The target is a bacterial acylphosphatase: MQAEVVVQGVVQGVGYRFFVLNQARLFDIKGYVRNLPDGSVEVVAEGEKGIVKDFVDRLRIGPLSAHVTGIDVKWHEKDSGFTEFRLRY

The starting binder is a nanobody: DVQLVESGGGLVQAGGSLRLSCAASGFTFSKYEMYWGRQAPGKGREWVSGIDENTDNTYYASSVKGRFTISRDNAKNTLYLQMNNLKPEDTALYYCATDSYVDGKESPEGDYWGQGTQVTVSS

Predicted starting complex, target first:
């Protein structure tokens, strides 16, 4: 199961990407996180459906210094073959 | 003004080691996450390793895990990358970087990053 997530708000410059890296390690999620040019953050997450759903729920909260104002989630029944979770450009 | 200056690159034989340094200035280094990226000739930038502001959490790309160690010294405003068991595929321009917005200063394009230091690993 794959989720494509776009997180909007005050989410760049506030440690959001490293929050996501830490949560992905804790949930054993594969995929990536990156900053988008419009100020949002993209997260692609693969794993077991229930675990990915719980992981996405953490992304709605974010770290203390972030202010999440919106989140767009698209679910896919595909496997892109990610073997790790990493920061991307 | 935010400035990131890398050093410690060079030519090394496969199996060798190098230690990279990144001197940071113009922002409160201890408040921000730092990372290393690299760019091989003809390829896009690749994230290598990251460390949070309190040195509590370190993160590695699978291609370098177990061989590279990221660290920081907040008293010296310096980020480090210890690279062991170097391989020819590690040949790249290595740069340190931080977020796009630090101490109220916005980078004009993406994250702040330095000019880089060249690492060349011969077979």
């Amino acid at each position: 199961m794959q989720a494509e997530v776009v997180v909007q708000g005050v989410v760049q410059g506030v440690g959001y990407r490293f929050f996501v890296l830490n949560q992905a390690r804790l949930f054993d999620i594969k995929g990536y996180v990156r900053n988008l040019p419009d100020g949002s953050v993209e997260v692609v997450a693969e794993g077991e459906k229930g675990i990915v759903k719980d992981f996405v729920d953490r992304l709605r909260i974010g770290p203390l210094s972030a202010h999440v104002t919106g989140i767009d989630v698209k679910w896919h029944e595909k496997d892109s073959g990610f073997t790790e979770f990493r920061l991307r450009y | 003004d935010v400035q990131l200056v890398e050093s410690g690159g060079g030519l090394v034989q496969a199996g060798g080691s190098l230690r990279l340094s990144c001197a940071a200035s113009g922002f409160t280094f201890s408040k921000y996450e730092m990372y290393w990226g690299r760019q091989a000739p003809g390829k896009g930038r690749e994230w290598v390793s990251g460390i949070d502001e309190n040195t509590d959490n370190t993160y590695y790309a699978s291609s370098v895990k177990g061989r590279f160690t990221i660290s920081r010294d907040n008293a010296k405003n310096t980020l480090y990358l210890q690279m062991n068991n170097l391989k020819p595929e590690d040949t790249a321009l290595y740069y340190c970087a931080t977020d796009s917005y630090v101490d109220g200063k916005e980078s004009p394009e993406g994250d702040y990053w330095g000019q880089g230091t060249q690492v060349t690993v011969s077979s």

The site comprises the target's Gln12 to Gly15 loop, a helix bearing Arg17, Phe18, Leu21, Asn22 and Arg25, and its C-terminal stretch from Glu84 to Tyr89. The binder's CDR3 meets the loop and target Arg17, CDR1 and CDR2 face the helix, and framework residues cover the C-terminal stretch. Numbering is sequential along each chain, and all mutations are in the binder. Every structure and outcome here is computed, and none is measured.

The first round combines Asp99 to Leu and Asp111 to Ala in CDR3. Both aspartates form salt bridges with target Arg17, and Asp99 also hydrogen-bonds to the backbone of target Gly13. Introducing the pair sharply decreases predicted affinity. No reliable pose emerges, probably because the arginine loses both partners.

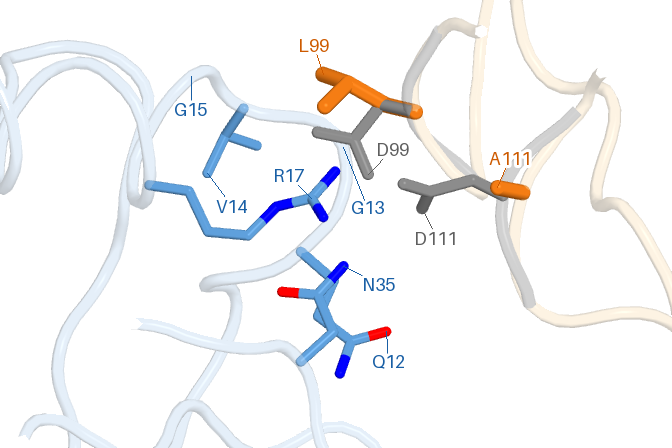
Asp99 to Leu and Asp111 to Ala are overlaid near target Gly13 and Arg17, with old side chains gray, new ones orange and target residues blue. The close-ups each come from a single predicted structure, whose polar contacts are dashed; the discussion ignores those that don't recur across predictions.

Round two changes Asp111 to Gln, neutralizing one partner of target Arg17. Predicted binding trails far behind that of the parent sequence, the best design so far. The complex becomes uncertain, suggesting that an amide cannot replace this charge.

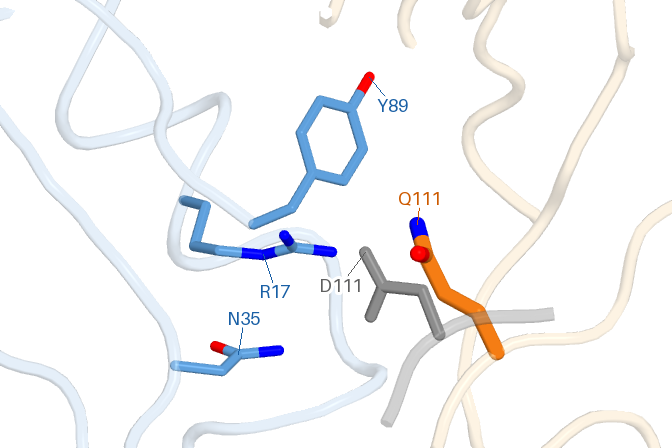
Asp111 to Gln is shown with target Arg17, Asn35 and Tyr89.

Round three makes Ile51 to Leu, at a CDR2 position that grazes target Phe18. The variant's modelled binding parallels that of the parent sequence, which is retained. Leucine remains as peripheral as its isomer, and a new contact between binder Asp52 and target Phe18 brings no evident benefit.

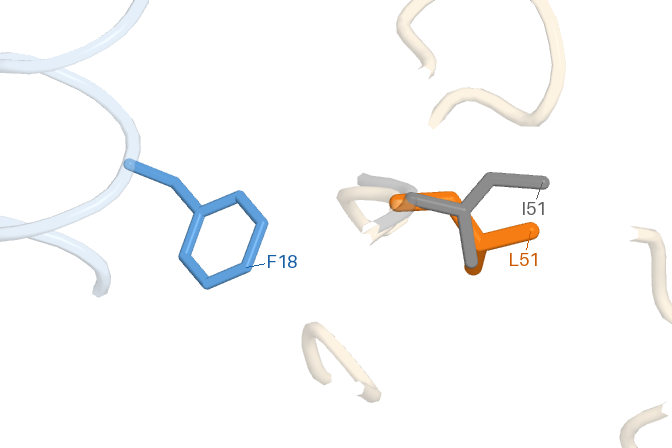
Ile51 to Leu is shown with target Phe18.

Round four pairs Glu33 to Gln, in CDR1 against target Phe18, with Asp99 to Ser, beside target Gly13 and Arg17. Carrying both, the binder is predicted to bind far worse and cannot be placed reliably. Lost negative charge is a plausible cause, though the two effects cannot be separated.

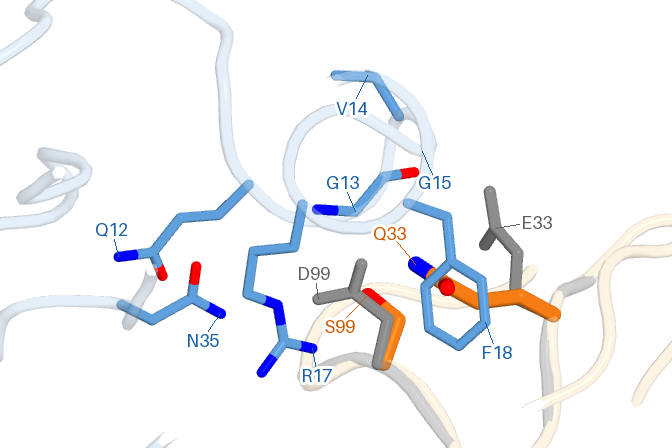
Glu33 to Gln and Asp99 to Ser are overlaid near target Gly13, Arg17 and Phe18.

Round five makes Asp99 to Val alone, again at the link to target Gly13 and Arg17. According to the prediction, this variant binds far worse than the parent sequence. Its pose is unresolved, presumably because valine's side chain supplies neither a charge nor a hydrogen-bond acceptor.

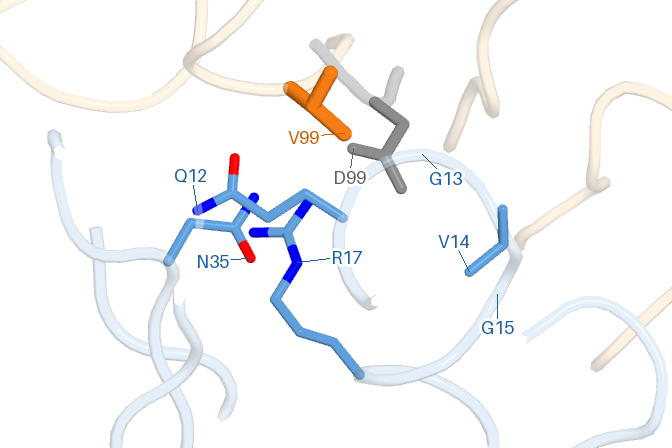
Asp99 to Val is shown with target Gln12 to Gly15 and Arg17.

Round six combines Met34 to Leu and Tyr59 to Met. Met34 in CDR1 brushes target Phe18, while Tyr59 in CDR2 lies across target Phe18, Leu21, Asn22 and Arg25, hydrogen-bonding to the asparagine. The mutations leave predicted affinity about unchanged and are not kept. Met59 covers the same residues without the hydrogen bond, suggesting that packing matters more. Leu34 makes no steady contact, binder Asp52 and Asn57 settle against target Phe18, and binder Tyr35 loses its packing against target Tyr89.

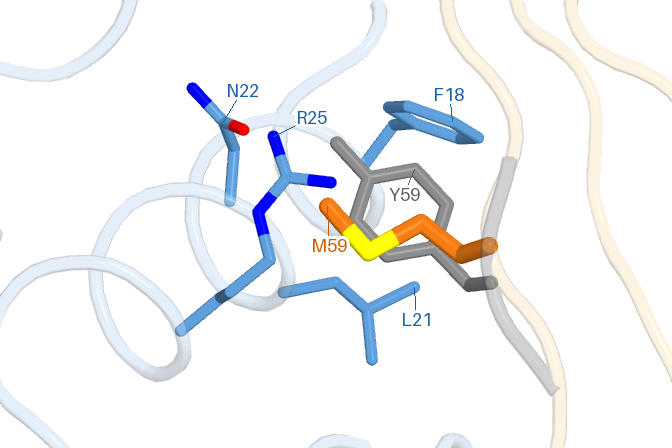
Tyr59 to Met is shown with target Phe18, Leu21, Asn22 and Arg25.

Round seven tries Ile51 to Trp, at the fringe of target Phe18. Computed binding trails that of the parent sequence. No dependable pose results; since leucine is tolerated, the indole may simply be too large.

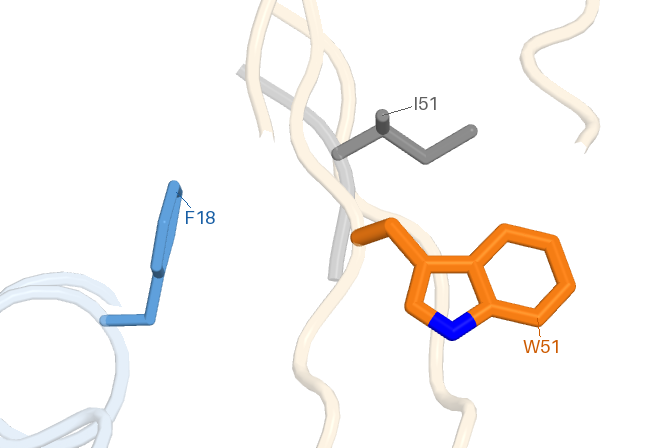
Ile51 to Trp is shown with target Phe18.

Round eight joins Asn57 to Asp in CDR2 with Tyr101 to His in CDR3. Asn57 lightly touches target Asn22 and Arg25, and Tyr101 skims target Gly13. The variant's predicted binding parallels that of the parent sequence, which stays. Asp57 gains a salt bridge to target Arg25, while His101 brushes target Gln12 and Gly13. An ion pair at the rim may barely repay the cost of shedding water.

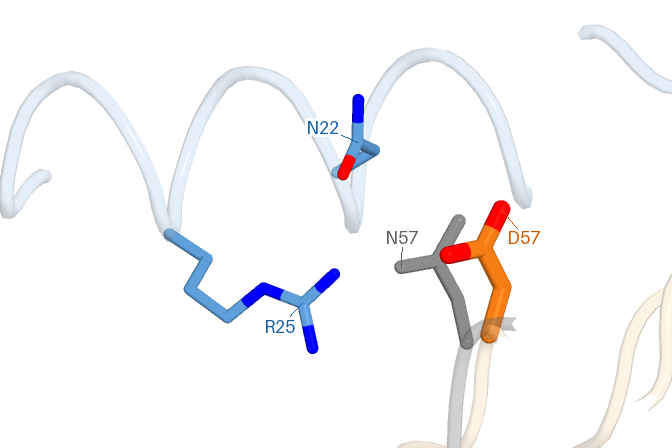
Asn57 to Asp is shown with target Asn22 and Arg25.

Round nine makes Asp111 to Trp, at the salt bridge with target Arg17. Carrying it, the binder is expected to bind far worse. Its placement is doubtful, as with glutamine, which points to the missing carboxylate in both cases.

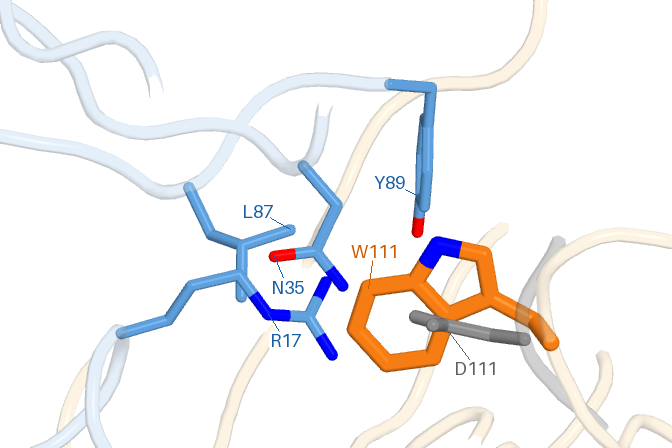
Asp111 to Trp is overlaid near target Arg17, Leu87 and Tyr89.

Round ten combines Glu33 to Arg, against target Phe18, with Asn57 to Trp, near target Asn22 and Arg25. According to the prediction, the variant binds far worse. No clear pose is found. Arg33 may be repelled by target Arg17, although the tryptophan could also contribute.

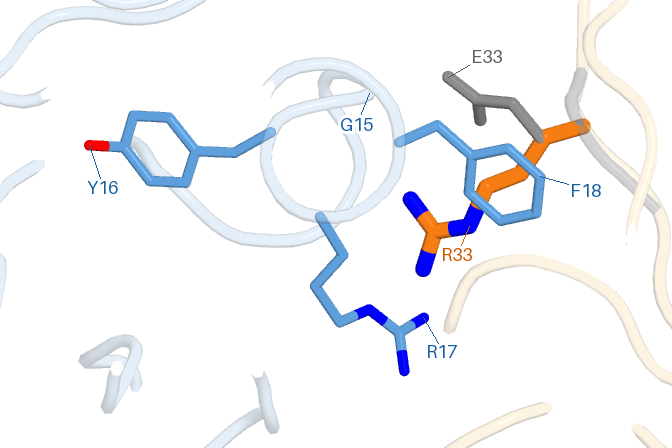
Glu33 to Arg is overlaid near target Arg17 and Phe18.

Round eleven pairs Met34 to Leu, close to target Phe18, with Tyr59 to Asp, on the face of the target helix. Introducing them greatly decreases predicted affinity and leaves the pose undefined. Leu34 is tolerated alongside Met59, so the aspartate is implicated, probably being too short and too charged to cover target Phe18 and Leu21.

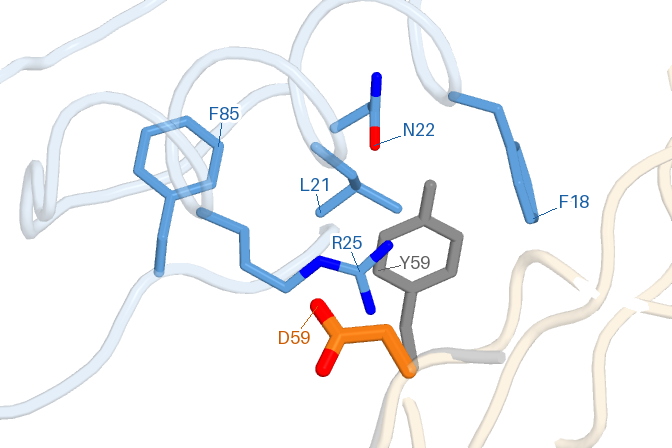
Tyr59 to Asp is overlaid near target Phe18, Leu21, Asn22 and Arg25.

Round twelve makes Tyr32 to Gln in CDR1 and Ile51 to Leu, at residues that just reach target Gly13 and Phe18, respectively. Predicted binding falls behind that of the parent sequence, with no trustworthy pose. Because Leu51 alone is neutral, suspicion falls on losing Tyr32, whose ring may support the binder's loops.

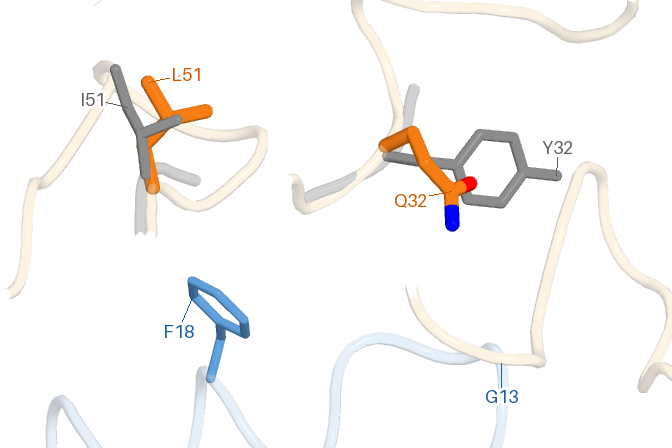
Tyr32 to Gln and Ile51 to Leu are overlaid near target Gly13 and Phe18.

Round thirteen changes Glu33 to Val, where the glutamate rests against target Phe18. The variant underperforms the parent sequence in modelled binding, and its position is uncertain. Valine may lack the reach of glutamate, or the benefit of its charge near target Arg17.

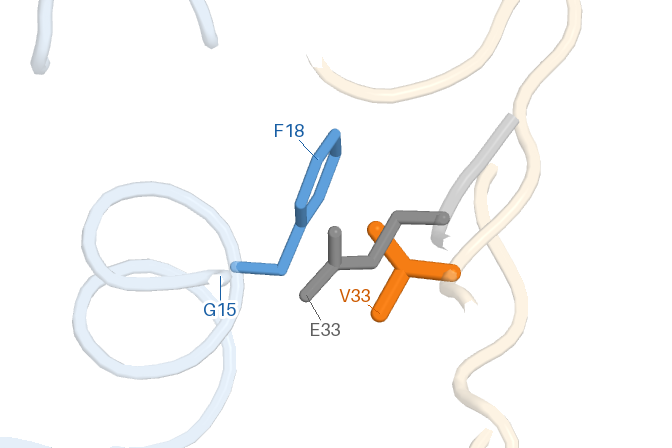
Glu33 to Val is shown with target Gly15 and Phe18.

Round fourteen combines Asn57 to His and Thr58 to Ser. Asn57 skirts target Asn22 and Arg25, and the Thr58 backbone hydrogen-bonds to that arginine. Carrying both mutations, the binder is predicted to bind far worse, with no settled pose. The contacts do not explain this, since serine offers the same backbone.

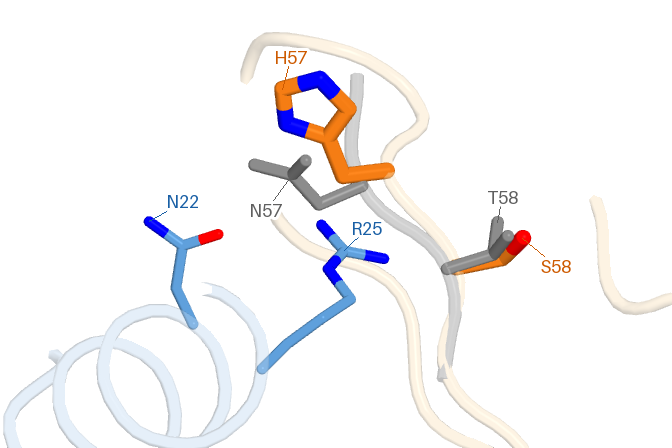
Asn57 to His and Thr58 to Ser are overlaid near target Asn22 and Arg25.

Round fifteen makes Tyr101 to Ala, removing a ring that scarcely meets target Gly13. According to the prediction, the variant binds better, and it becomes the parent sequence. Ala101 remains marginal, but binder Asp99 gains hydrogen bonds to the backbone of target Val14 and Gly15, and binder Ser100 to that of target Gly13. A small residue seems to let CDR3 settle against the loop as tyrosine and histidine do not.

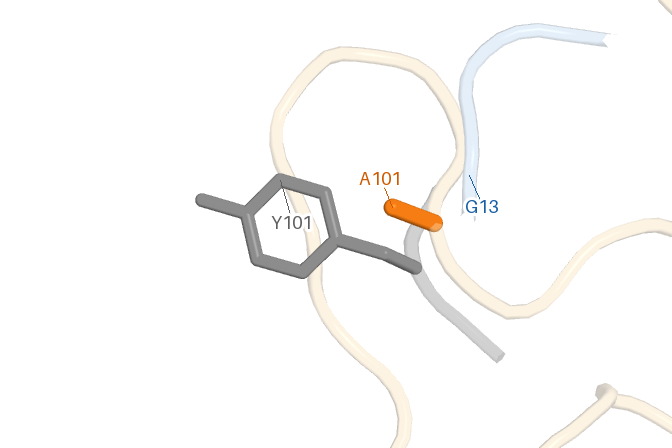
Tyr101 to Ala is shown with target Gly13.

Round sixteen adds Tyr35 to Gln in CDR1 and Asp52 to Glu in CDR2. Tyr35 lies against target Phe18 and Tyr89, while Asp52 only grazes that phenylalanine. Introducing the pair greatly increases predicted affinity, and both join Ala101 in the parent sequence. Gln35 keeps the contact with target Phe18 and hydrogen-bonds to target Tyr89; Glu52 lightly touches target Phe18 and Asn22. The new bond may contribute, but neither mutation is tested alone.

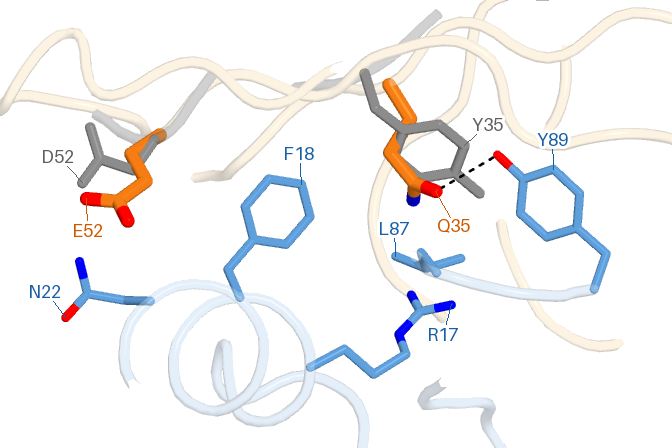
Tyr35 to Gln and Asp52 to Glu are shown with target Phe18, Asn22 and Tyr89.

Round seventeen pairs Tyr59 to Leu, on the target helix, with Asp99 to Gln, where the aspartate now engages target Gly13, Val14, Gly15 and Arg17. Predicted binding trails far behind that of the parent sequence, and the arrangement is unresolved. Losing Asp99 could suffice, as round five suggests, so the effect of leucine is unknown.

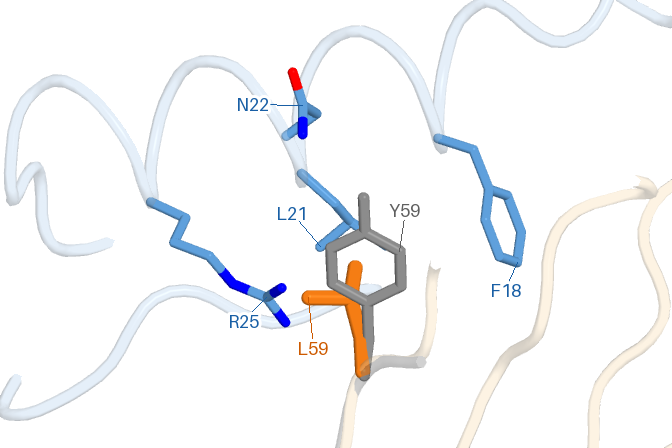
Tyr59 to Leu is overlaid near target Phe18, Leu21, Asn22 and Arg25.

Round eighteen makes Asn57 to Phe, at a glancing contact with target Asn22. The variant's computed binding parallels that of the parent sequence, so Asn57 stays. The ring only brushes target Asn22 and Arg25, probably burying too little surface to matter.

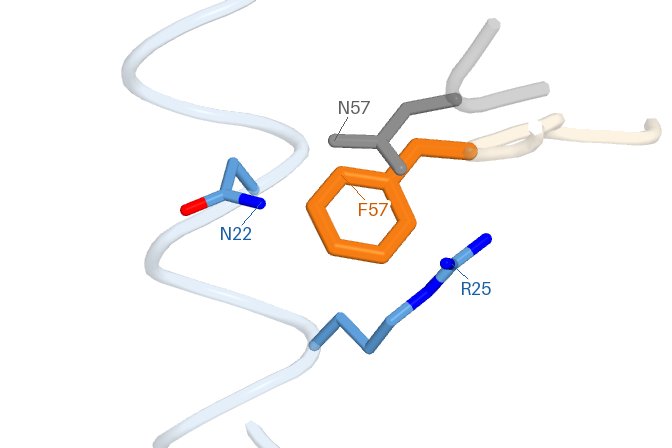
Asn57 to Phe is shown with target Asn22 and Arg25.

Round nineteen combines Glu52 to Ile, at the edge of target Phe18 and Asn22, with Tyr59 to Gln, replacing the ring that spans the target helix. Carrying both, the binder is predicted to bind far worse. Ile52 rests against target Phe18, while Gln59 contacts target Phe18 and Leu21 and hydrogen-bonds to target Asn22, but no longer lies against target Arg25. Elsewhere, binder Glu33 gains a salt bridge to target Arg17, and binder Asp99 and Ser100 trade hydrogen bonds to the backbone of target Gly15 and Gly13 for bonds to target Asn35 and Gln12. Reduced helix coverage and a shifted CDR3 may outweigh the new contacts.

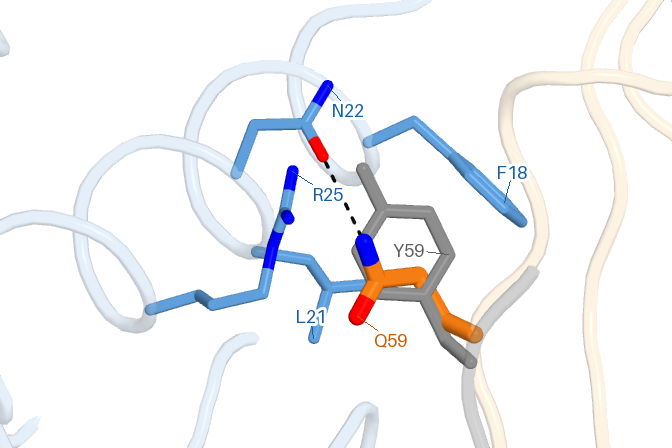
Tyr59 to Gln is shown with target Phe18, Leu21, Asn22 and Arg25.

The best design carries Tyr35 to Gln, Asp52 to Glu and Tyr101 to Ala. Its interface is modelled with confidence, and it is predicted to bind far better than the starting nanobody.

Its sequence is: DVQLVESGGGLVQAGGSLRLSCAASGFTFSKYEMQWGRQAPGKGREWVSGIEENTDNTYYASSVKGRFTISRDNAKNTLYLQMNNLKPEDTALYYCATDSAVDGKESPEGDYWGQGTQVTVSS

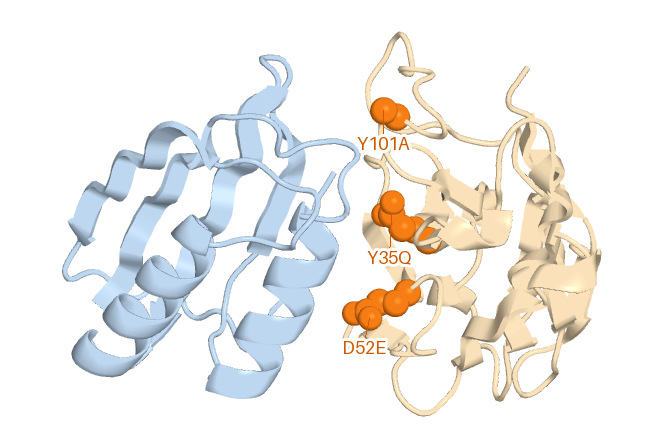
The final complex shows the target in pale blue and the binder in pale orange, with mutated side chains as orange spheres.

The predictions favor a binder with aspartates at positions 99 and 111, both paired with target Arg17. Asp99 also binds the target backbone from Gly13 to Gly15, apparently helped by a small residue at binder position 101. Along the target helix, they favor Glu33 against target Phe18, a Thr58 backbone bond to target Arg25, and a long, largely nonpolar side chain at 59, such as tyrosine or methionine. Gln35 and Glu52 are favored as a pair, with the glutamine linking target Phe18 and Tyr89. The framework, untested by mutation, holds the target's C-terminal stretch through packing by Arg45, Trp47 and Trp113, a salt bridge from Glu46 and hydrogen bonds from Ser62.

The same predictions argue against removing either aspartate, replacing Glu33 or Tyr32, crowding position 51 with tryptophan, or putting aspartate, and perhaps glutamine, at 59. A new salt bridge or ring at binder position 57, on the rim, shows no predicted gain.